Recognition of an Aurantimonas PilZ domain protein by a nanobody

The target was a PilZ domain-containing protein from Aurantimonas, possibly a single domain of a longer chain. Its site lay mostly on beta strands, where several basic side chains accompanied an aromatic and aliphatic patch.

Target sequence: MTMHSTSPRAENRMVPRRRTRIQPVKIVTLERTFLEDGTAIDRSSKGARIGRYAARRLPAQIELFDEVDRTFQAGTLVWTRGLQIGLRFTGPVIAANRAEILRLTGRYYAIAD

Starting nanobody, 125 residues: DVQLVESGGGLVQPGGSLRLSCAASGRPFSSLSFGWFRQAPGKAREFVVAILPDGDTLDAVSLEGRFTISRDNAKNTVYLQINSLRPEDTAVYYCASKDPSGGILEIIFQEFLYWGQGTLVTVSS

Folding the sequences together gives this model.
């Protein structure tokens, strides 16, 4: 696992919790195959704390599918605590295409391009 | 403002166990989060395990629970118990701390402000 290079005091300001509301997400493989549902408890631009509903083993690298924004973001599992995991984002936020959205969601209303 | 001194490193055989200690001073111990990190030769420093002020622990996924952190508020000391030692556990182990101003998410990013000097663990047959 790659550590942060340094943590200067200016970067130690709390990463903005601009998305503080709890949201359902999906955990998928790097090939975007569904693994399980989850809940984003805390999220920032650099990572997320995800609540899970089961303790099945996950791959070390996954993507988080945000059902509200319809985006993927790759990440590495860093830590676990019971049914919670800490995810460090390792890539950019990428918009899902229409086929991916339809495959991954149980809702089809109000899908916009 | 926090001083951390690791001890307990040394040479151990594969399959053995070792307990590292980290003495902390300079701020109220009970309010700090602590973590253990390690750095093998030629590799990036990696997260091992952390403990929060309330005693909750966070375990690195890659290390599969062989590492247990604990804290003793009466002795201002943090411990790392390492079990089932393997040659790939050979590294300098660092104790680190952060104050509680960051959330649990900051431990993911290893934003610890205070670091000890490290203690060397060598696992060799």
């Amino acid at each position: 696992m790659t550590m942060h290079s340094t943590s200067p005091r200016a970067e130690n300001r709390m990463v903005p919790r601009r998305r503080t509301r709890i949201q359902p997400v999906k955990i998928v493989t790097l090939e975007r195959t569904f693994l399980e549902d989850g809940t984003a408890i805390d999220r920032s631009s650099k990572g997320a704390r995800i609540g899970r509903y089961a303790a099945r083993r996950l791959p070390a690298q996954i993507e988080l599918f945000d059902e509200v924004d319809r985006t993927f973001q790759a990440g590495t599992l860093v830590w676990t605590r019971g049914l919670q995991i800490g995810l460090r984002f390792t890539g950019p936020v990428i918009a899902a295409n229409r086929a991916e959205i339809l495959r991954l969601t149980g809702r089809y209303y109000a899908i916009a391009d | 403002d926090v001083q951390l001194v690791e001890s307990g490193g040394g040479l151990v055989q594969p399959g053995g166990s070792l307990r590292l200690s980290c003495a902390a001073s300079g701020r109220p111990f009970s309010s700090l989060s602590f973590g253990w990190f390690r750095q093998a030769p030629g590799k990036a420093r990696e997260f091992v395990v952390a403990i929060l002020p309330d005693g909750d622990t966070l375990d690195a996924v890659s290390l599969e629970g062989r590492f247990t952190i604990s804290r003793d508020n009466a002795k201002n000391t943090v411990y790392l118990q390492i079990n089932s030692l393997r040659p790939e556990d050979t590294a300098v182990y660092y104790c680190a701390s952060k104050d509680p101003s960051g959330g649990i998410l900051e431990i993911i990013f290893q934003e610890f402000l205070y670091w000890g000097q490290g203690t060397l663990v060598t696992v060799s047959s």

Numbering ran sequentially along each chain, without an antibody scheme. All structures and effects described here were model predictions, untested by experiment.

At the outset, the binder's CDR2 and neighbouring framework lay along target residues 77 to 81, with backbone hydrogen bonds from binder Asp59 to target Thr80 and binder Val61 to target Val78. CDR3 reached from target Lys46 and Arg49 across to Trp79 and Arg88. Each mutant was made from, and compared with, the best design so far, called the baseline.

As a result of L58K in CDR2, with L105I and Q110P in CDR3, predicted affinity fell. Binder Leu58 had rested against target Trp79 and Arg81, Leu105 had met target Ala48, and Gln110 had grazed target Met3. The mutant could not be placed reliably. A lysine beside Arg81 might have been repelled, but the three effects were not separated.

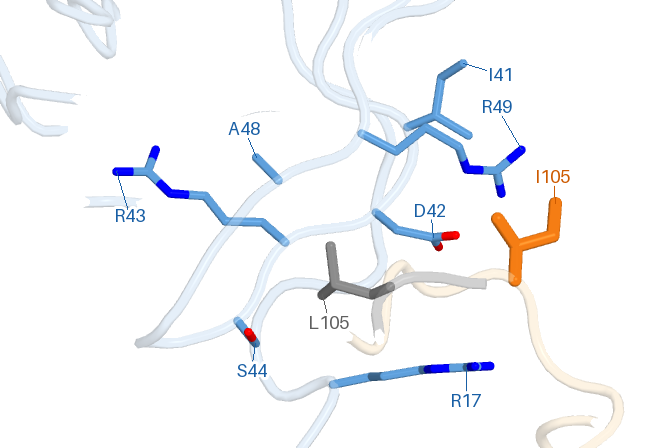
L105I overlaid on the earlier pose near target Arg43, Ala48 and Arg49, with the old side chain gray, the new one orange and target residues blue. The close-ups each come from a single predicted structure, whose polar contacts are dashed; some don't hold up in repeat predictions, and the text doesn't count them.

A mutant carrying E106D and F109I in CDR3 was predicted to perform like the baseline. Binder residue 106 made no lasting contact in either form, and Ile109 met target Lys46 as the phenylalanine had, although the pose moved. That contact apparently needed no aromatic ring. The pair was not retained.

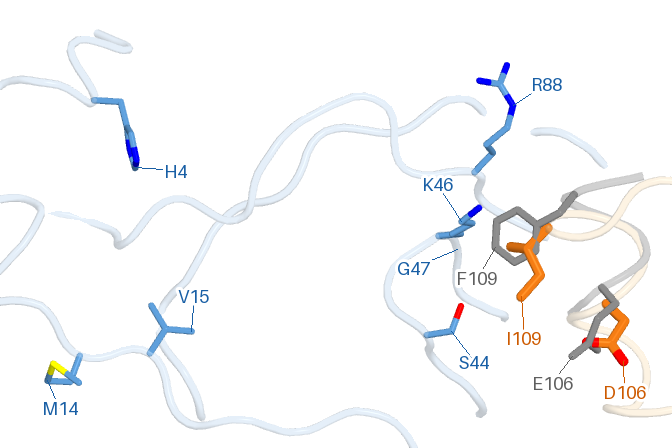
F109I and E106D, with target Ser44, Lys46, Gly47 and Arg88.

Once I104V, L105K and F112Y were made in CDR3, the modelled interaction was undermined. Binder Ile104 had lain against target Arg49 and Trp79, and Leu105 against Ala48, while Phe112 had no regular partner. No dependable pose emerged. A positive charge may have suited this basic surface poorly.

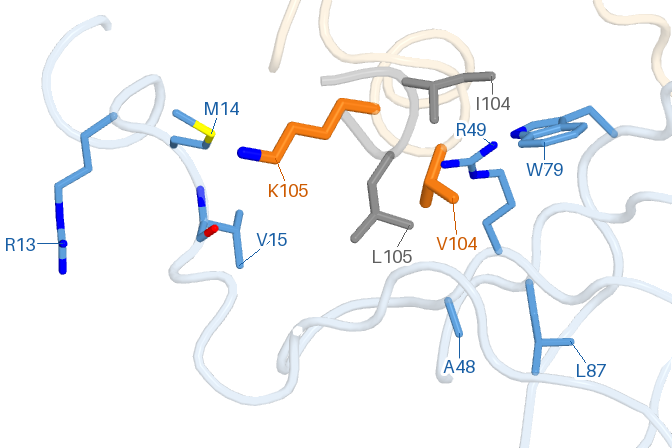
L105K and I104V overlaid on the earlier pose, with target Ala48, Arg49 and Trp79.

With L58N alone in CDR2, expected affinity was lost, and the binding geometry became uncertain. Asparagine is close to leucine in size but polar, which suggested that target Trp79 and the aliphatic stem of Arg81 favored a nonpolar partner.

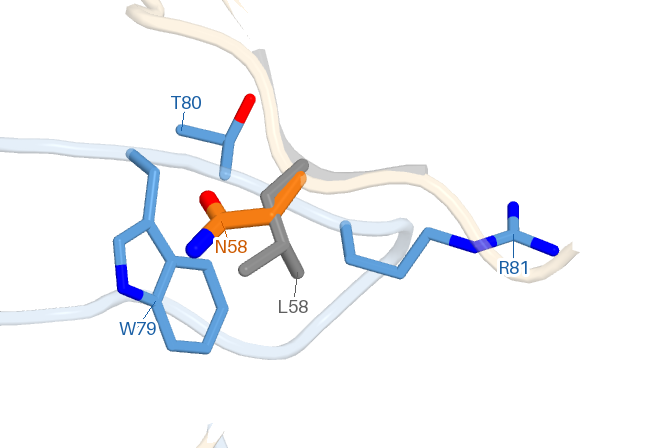
L58N overlaid on the earlier pose, with target Trp79, Thr80 and Arg81.

The combination of L58Y in CDR2 with S101I and E111H in CDR3 underperformed the baseline in the predictions, and gave no trustworthy complex. Binder Ser101 had made no stable contact and Glu111 had only brushed target Lys46. Suspicion therefore fell on the larger ring replacing Leu58 beside target Trp79, although this mutant could not isolate it.

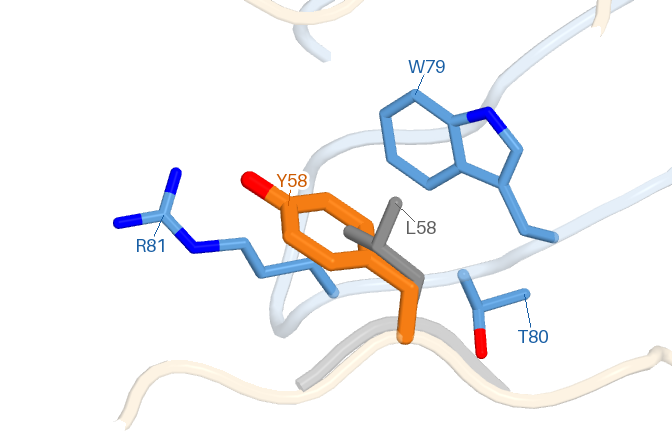
L58Y, with target Trp79, Thr80 and Arg81.

When D56N was introduced in CDR2, the computed interaction weakened and no pose was well supported. Binder Asp56 had formed a salt bridge with target Arg81. Because the amide keeps nearly the same shape, the missing negative charge was the likely cause.

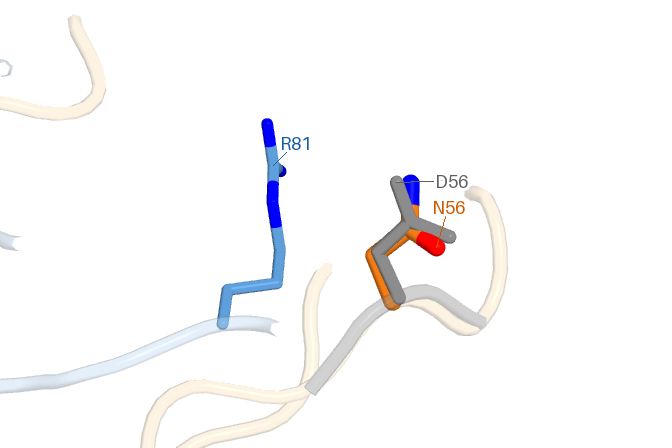
D56N, with target Arg81.

As a result of I104R, L105M and F112K in CDR3, predicted affinity declined. The contacts of binder Ile104 and Leu105 around target Ala48, Arg49 and Trp79 gave way to an unresolved arrangement. Arginine at 104 would have faced the like charge of Arg49, and lysine at the noncontacting position 112 added further positive charge, so repulsion was plausible.

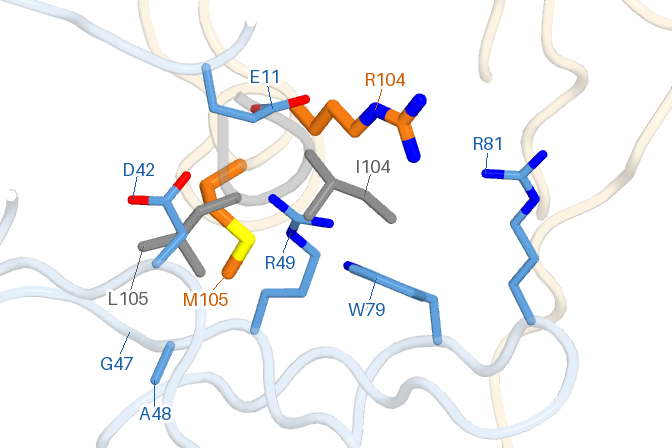
L105M and I104R, with target Asp42, Ala48, Arg49 and Trp79.

The mutant with T57S in CDR2 and E111L in CDR3 was modelled as roughly equal to the baseline. In a shifted pose, binder residue 57 lost its backbone hydrogen bond to target Arg81, and residue 111 its faint contact with Lys46. Binder Asp54 gained a salt bridge to Arg81 and Asp56 lay closer against it, perhaps in compensation. The baseline was kept.

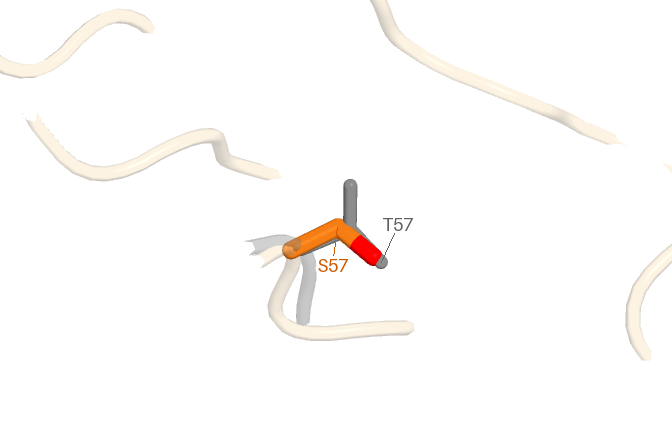
T57S, with no target residue near enough to be drawn.

Once G102L, I108A and F112N were made in CDR3, the predicted interaction was strengthened. Binder positions 102 and 112 had no persistent contact before or after. Ile108 had spanned target Trp79, Gly86, Leu87 and Arg88, whereas Ala108 sat against Val78 and Trp79. The binder repositioned, bringing its framework Phe47 onto Trp79 and both Asp54 and Asp56 against Arg81, with a new salt bridge from Asp54. The smaller side chain may have allowed this seating, but no substitution was tested alone. All three entered the baseline.

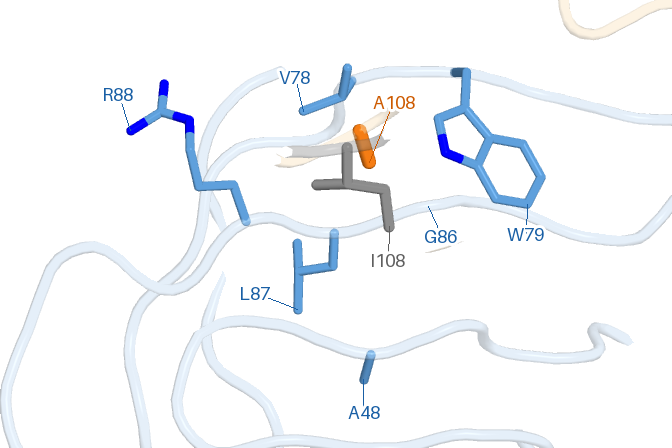
I108A, with target Val78, Trp79, Gly86, Leu87 and Arg88.

With L102G and I104L in CDR3, expected affinity was neither gained nor lost. Binder Leu104 preserved the contacts with target Arg49 and Trp79, and the restored glycine stayed out of the interface. This suggested that either leucine isomer served at 104 and that Leu102 had contributed little. Neither change was adopted.

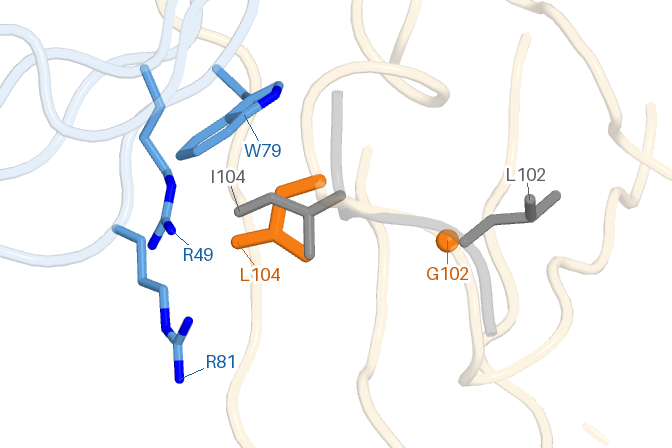
I104L and L102G, with target Arg49, Trp79 and Arg81.

A mutant combining D56W in CDR2 with I104E and E111D in CDR3 fell far below the baseline in the predictions. Binder Asp56 and Glu111 had formed salt bridges with target Arg81 and Lys46, respectively, and Ile104 had covered Arg49 and Trp79. No credible pose remained. Removing one acid, shortening another and placing a charge against the tryptophan could each have contributed.

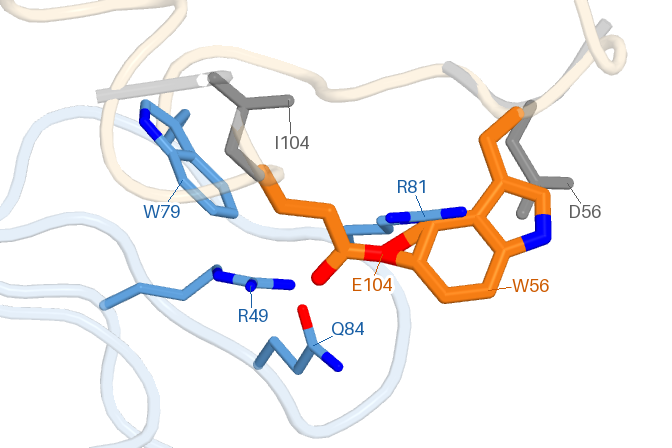
I104E and D56W overlaid on the earlier pose, with target Arg49, Trp79 and Arg81.

When I104P was made alone in CDR3, the modelled interaction was undermined. The proline did not hold the isoleucine's contacts with target Arg49 and Trp79, and binder Phe109 also left target Lys46. Proline restricts the backbone, and in this version of the loop it may have drawn CDR3 away from the surface.

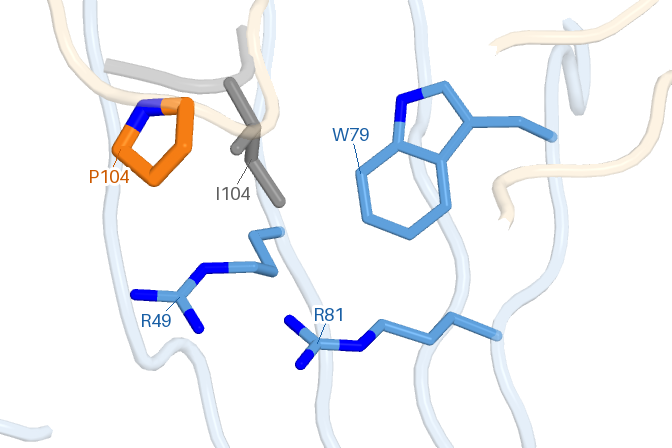
I104P, with target Arg49, Trp79 and Arg81.

As a result of L52V in CDR2 together with I104P, predicted affinity dropped. Binder residue 52 remained in marginal contact with target Arg81, while Pro104 only skimmed Arg49 and missed Trp79. The deficit resembled that of the proline alone, with no evident rescue by valine.

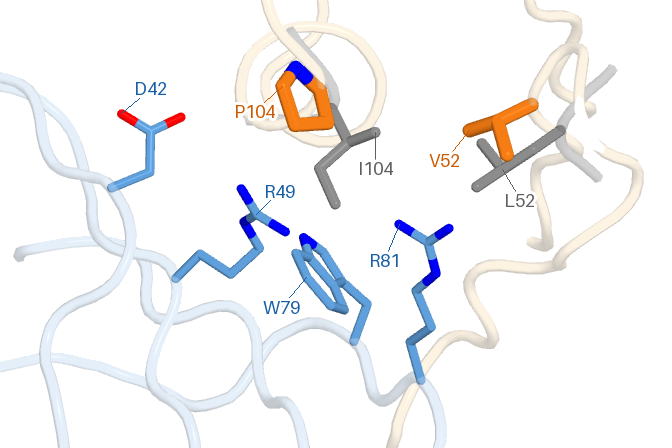
I104P and L52V, with target Arg49, Trp79 and Arg81.

The single CDR3 mutant I107F was predicted to outperform the baseline by a wide margin. Neither side chain held a consistent contact with the target, so the contacts did not explain the gain. The ring might have supported the loop from within the binder. Phe107 was carried forward.

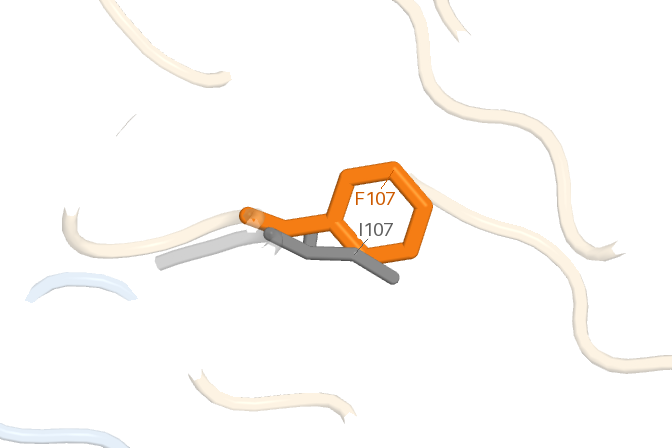
I107F with the old binder overlaid on the new pose, and no target residue near enough to be drawn.

Once L58Y was made by itself in CDR2, the computed interaction was severely weakened and the binder could no longer be positioned with confidence. Together with the lysine and asparagine mutants, this suggested that the space beside target Trp79 and Arg81 suited a side chain both nonpolar and of moderate size.

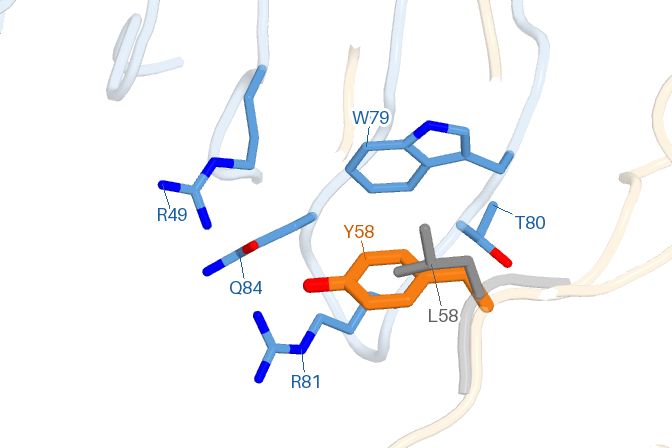
L58Y overlaid on the earlier pose, with target Trp79, Thr80 and Arg81.

With D56Y and D59Q in CDR2 and I104V in CDR3, much predicted affinity was lost. Binder Tyr56 still lay against target Arg81 but formed no salt bridge, and Val104 kept Trp79 but not Arg49. Gln59 preserved the backbone bond to target Thr80. As the pose moved, binder Leu52 lost its hold on Arg81, while Leu105 reached target Gly47 and Ala108 made a backbone hydrogen bond to Arg88. These additions apparently could not offset the losses, among which the missing charge echoed D56N.

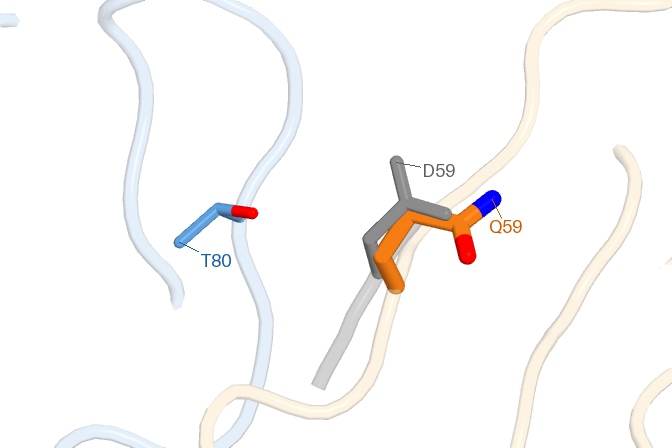
D59Q, with target Thr80.

The mutant bearing I104P and F109I in CDR3 outperformed the baseline in the predictions. Here binder Pro104 lay against target Arg49 and Trp79 and added a backbone hydrogen bond to Trp79. Ile109 kept target Lys46 but released Gly47. Binder Leu105 exchanged Arg49 for Arg43 and Gly47, and Ala108 gained Gly86. The contrast with the earlier proline mutants suggested a dependence on Phe107, Ile109 or both. This pair joined the baseline.

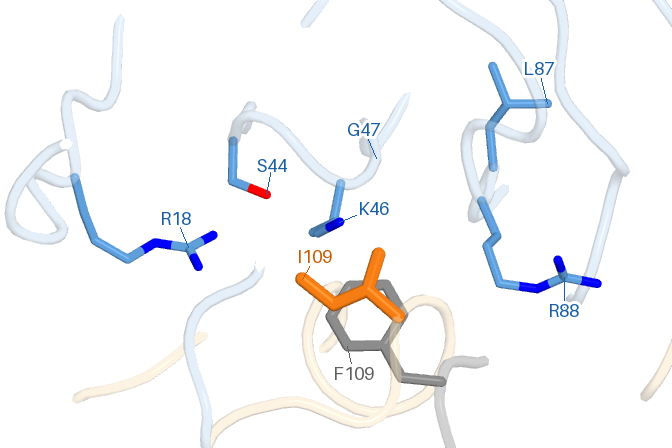
F109I, with target Ser44, Lys46, Gly47 and Arg88.

When P104L, L105G and F107W were introduced in CDR3, the modelled interaction was greatly undermined. Binder Leu104 retained target Arg49 and Trp79 but lacked the hydrogen bond, and Trp107 made only glancing contacts. Gly105 gave up the leucine's contacts with target Asp42, Arg43, Gly47 and Ala48. The pose shifted, separating binder Asp54 from Arg81 and Ala108 from Gly86. Loss of the leucine was a plausible cause, though not an isolated one.

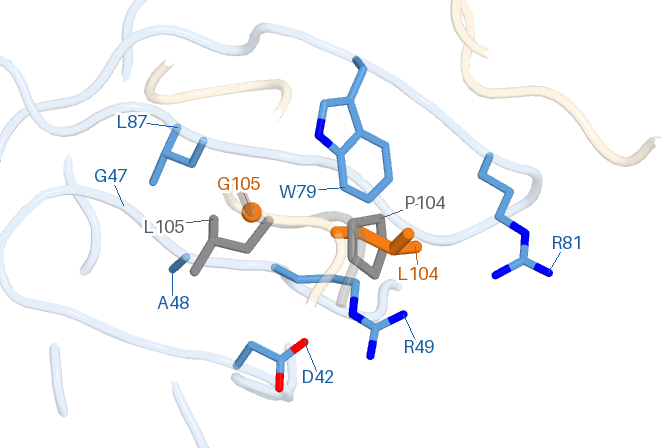
L105G and P104L, with target Asp42, Gly47, Ala48, Arg49 and Trp79.

The best design overall carried G102L, I104P, I107F, I108A, F109I and F112N, all in CDR3. It was predicted to bind far better than the starting nanobody, with a confidently modelled interface.

Final sequence: DVQLVESGGGLVQPGGSLRLSCAASGRPFSSLSFGWFRQAPGKAREFVVAILPDGDTLDAVSLEGRFTISRDNAKNTVYLQINSLRPEDTAVYYCASKDPSLGPLEFAIQENLYWGQGTLVTVSS

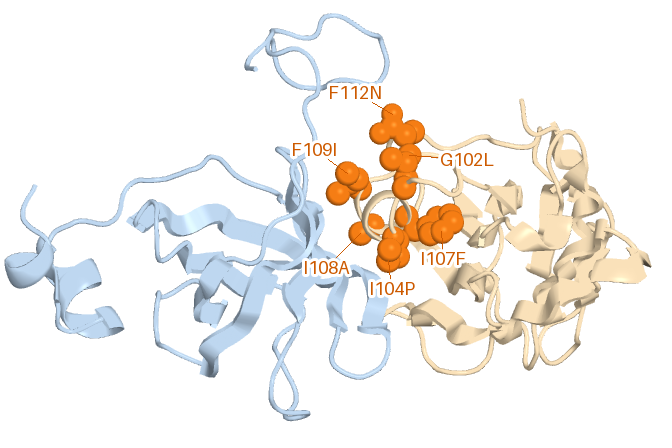
The final complex, with the target pale blue, the binder pale orange and side chains that differ from the start as orange spheres.

The predictions favored a binder organized around target Trp79 and Arg81. Binder Asp54 and Asp56 supplied negative charge to Arg81, with Leu52 alongside, while Leu58 fitted against both target residues. Binder Phe47 and Val61 covered the nonpolar patch at target Val78 and Trp79, and the backbones of Asp59 and Val61 paired with that strand.

In CDR3, the favored arrangement had leucine at 105 against target Asp42, Arg43, Gly47 and Ala48, a small residue at 108, and a hydrophobic one at 109 beside target Lys46. Position 104 suited a nonpolar side chain reaching both target Arg49 and Trp79, with proline favored only in the company of Phe107 and Ile109. Phenylalanine at 107 helped without a steady contact. The predictions argued against removing the acid at 56 or placing a polar or bulky residue at 58 and, less firmly because other substitutions accompanied them, against a charge at 104 and lysine or glycine at 105.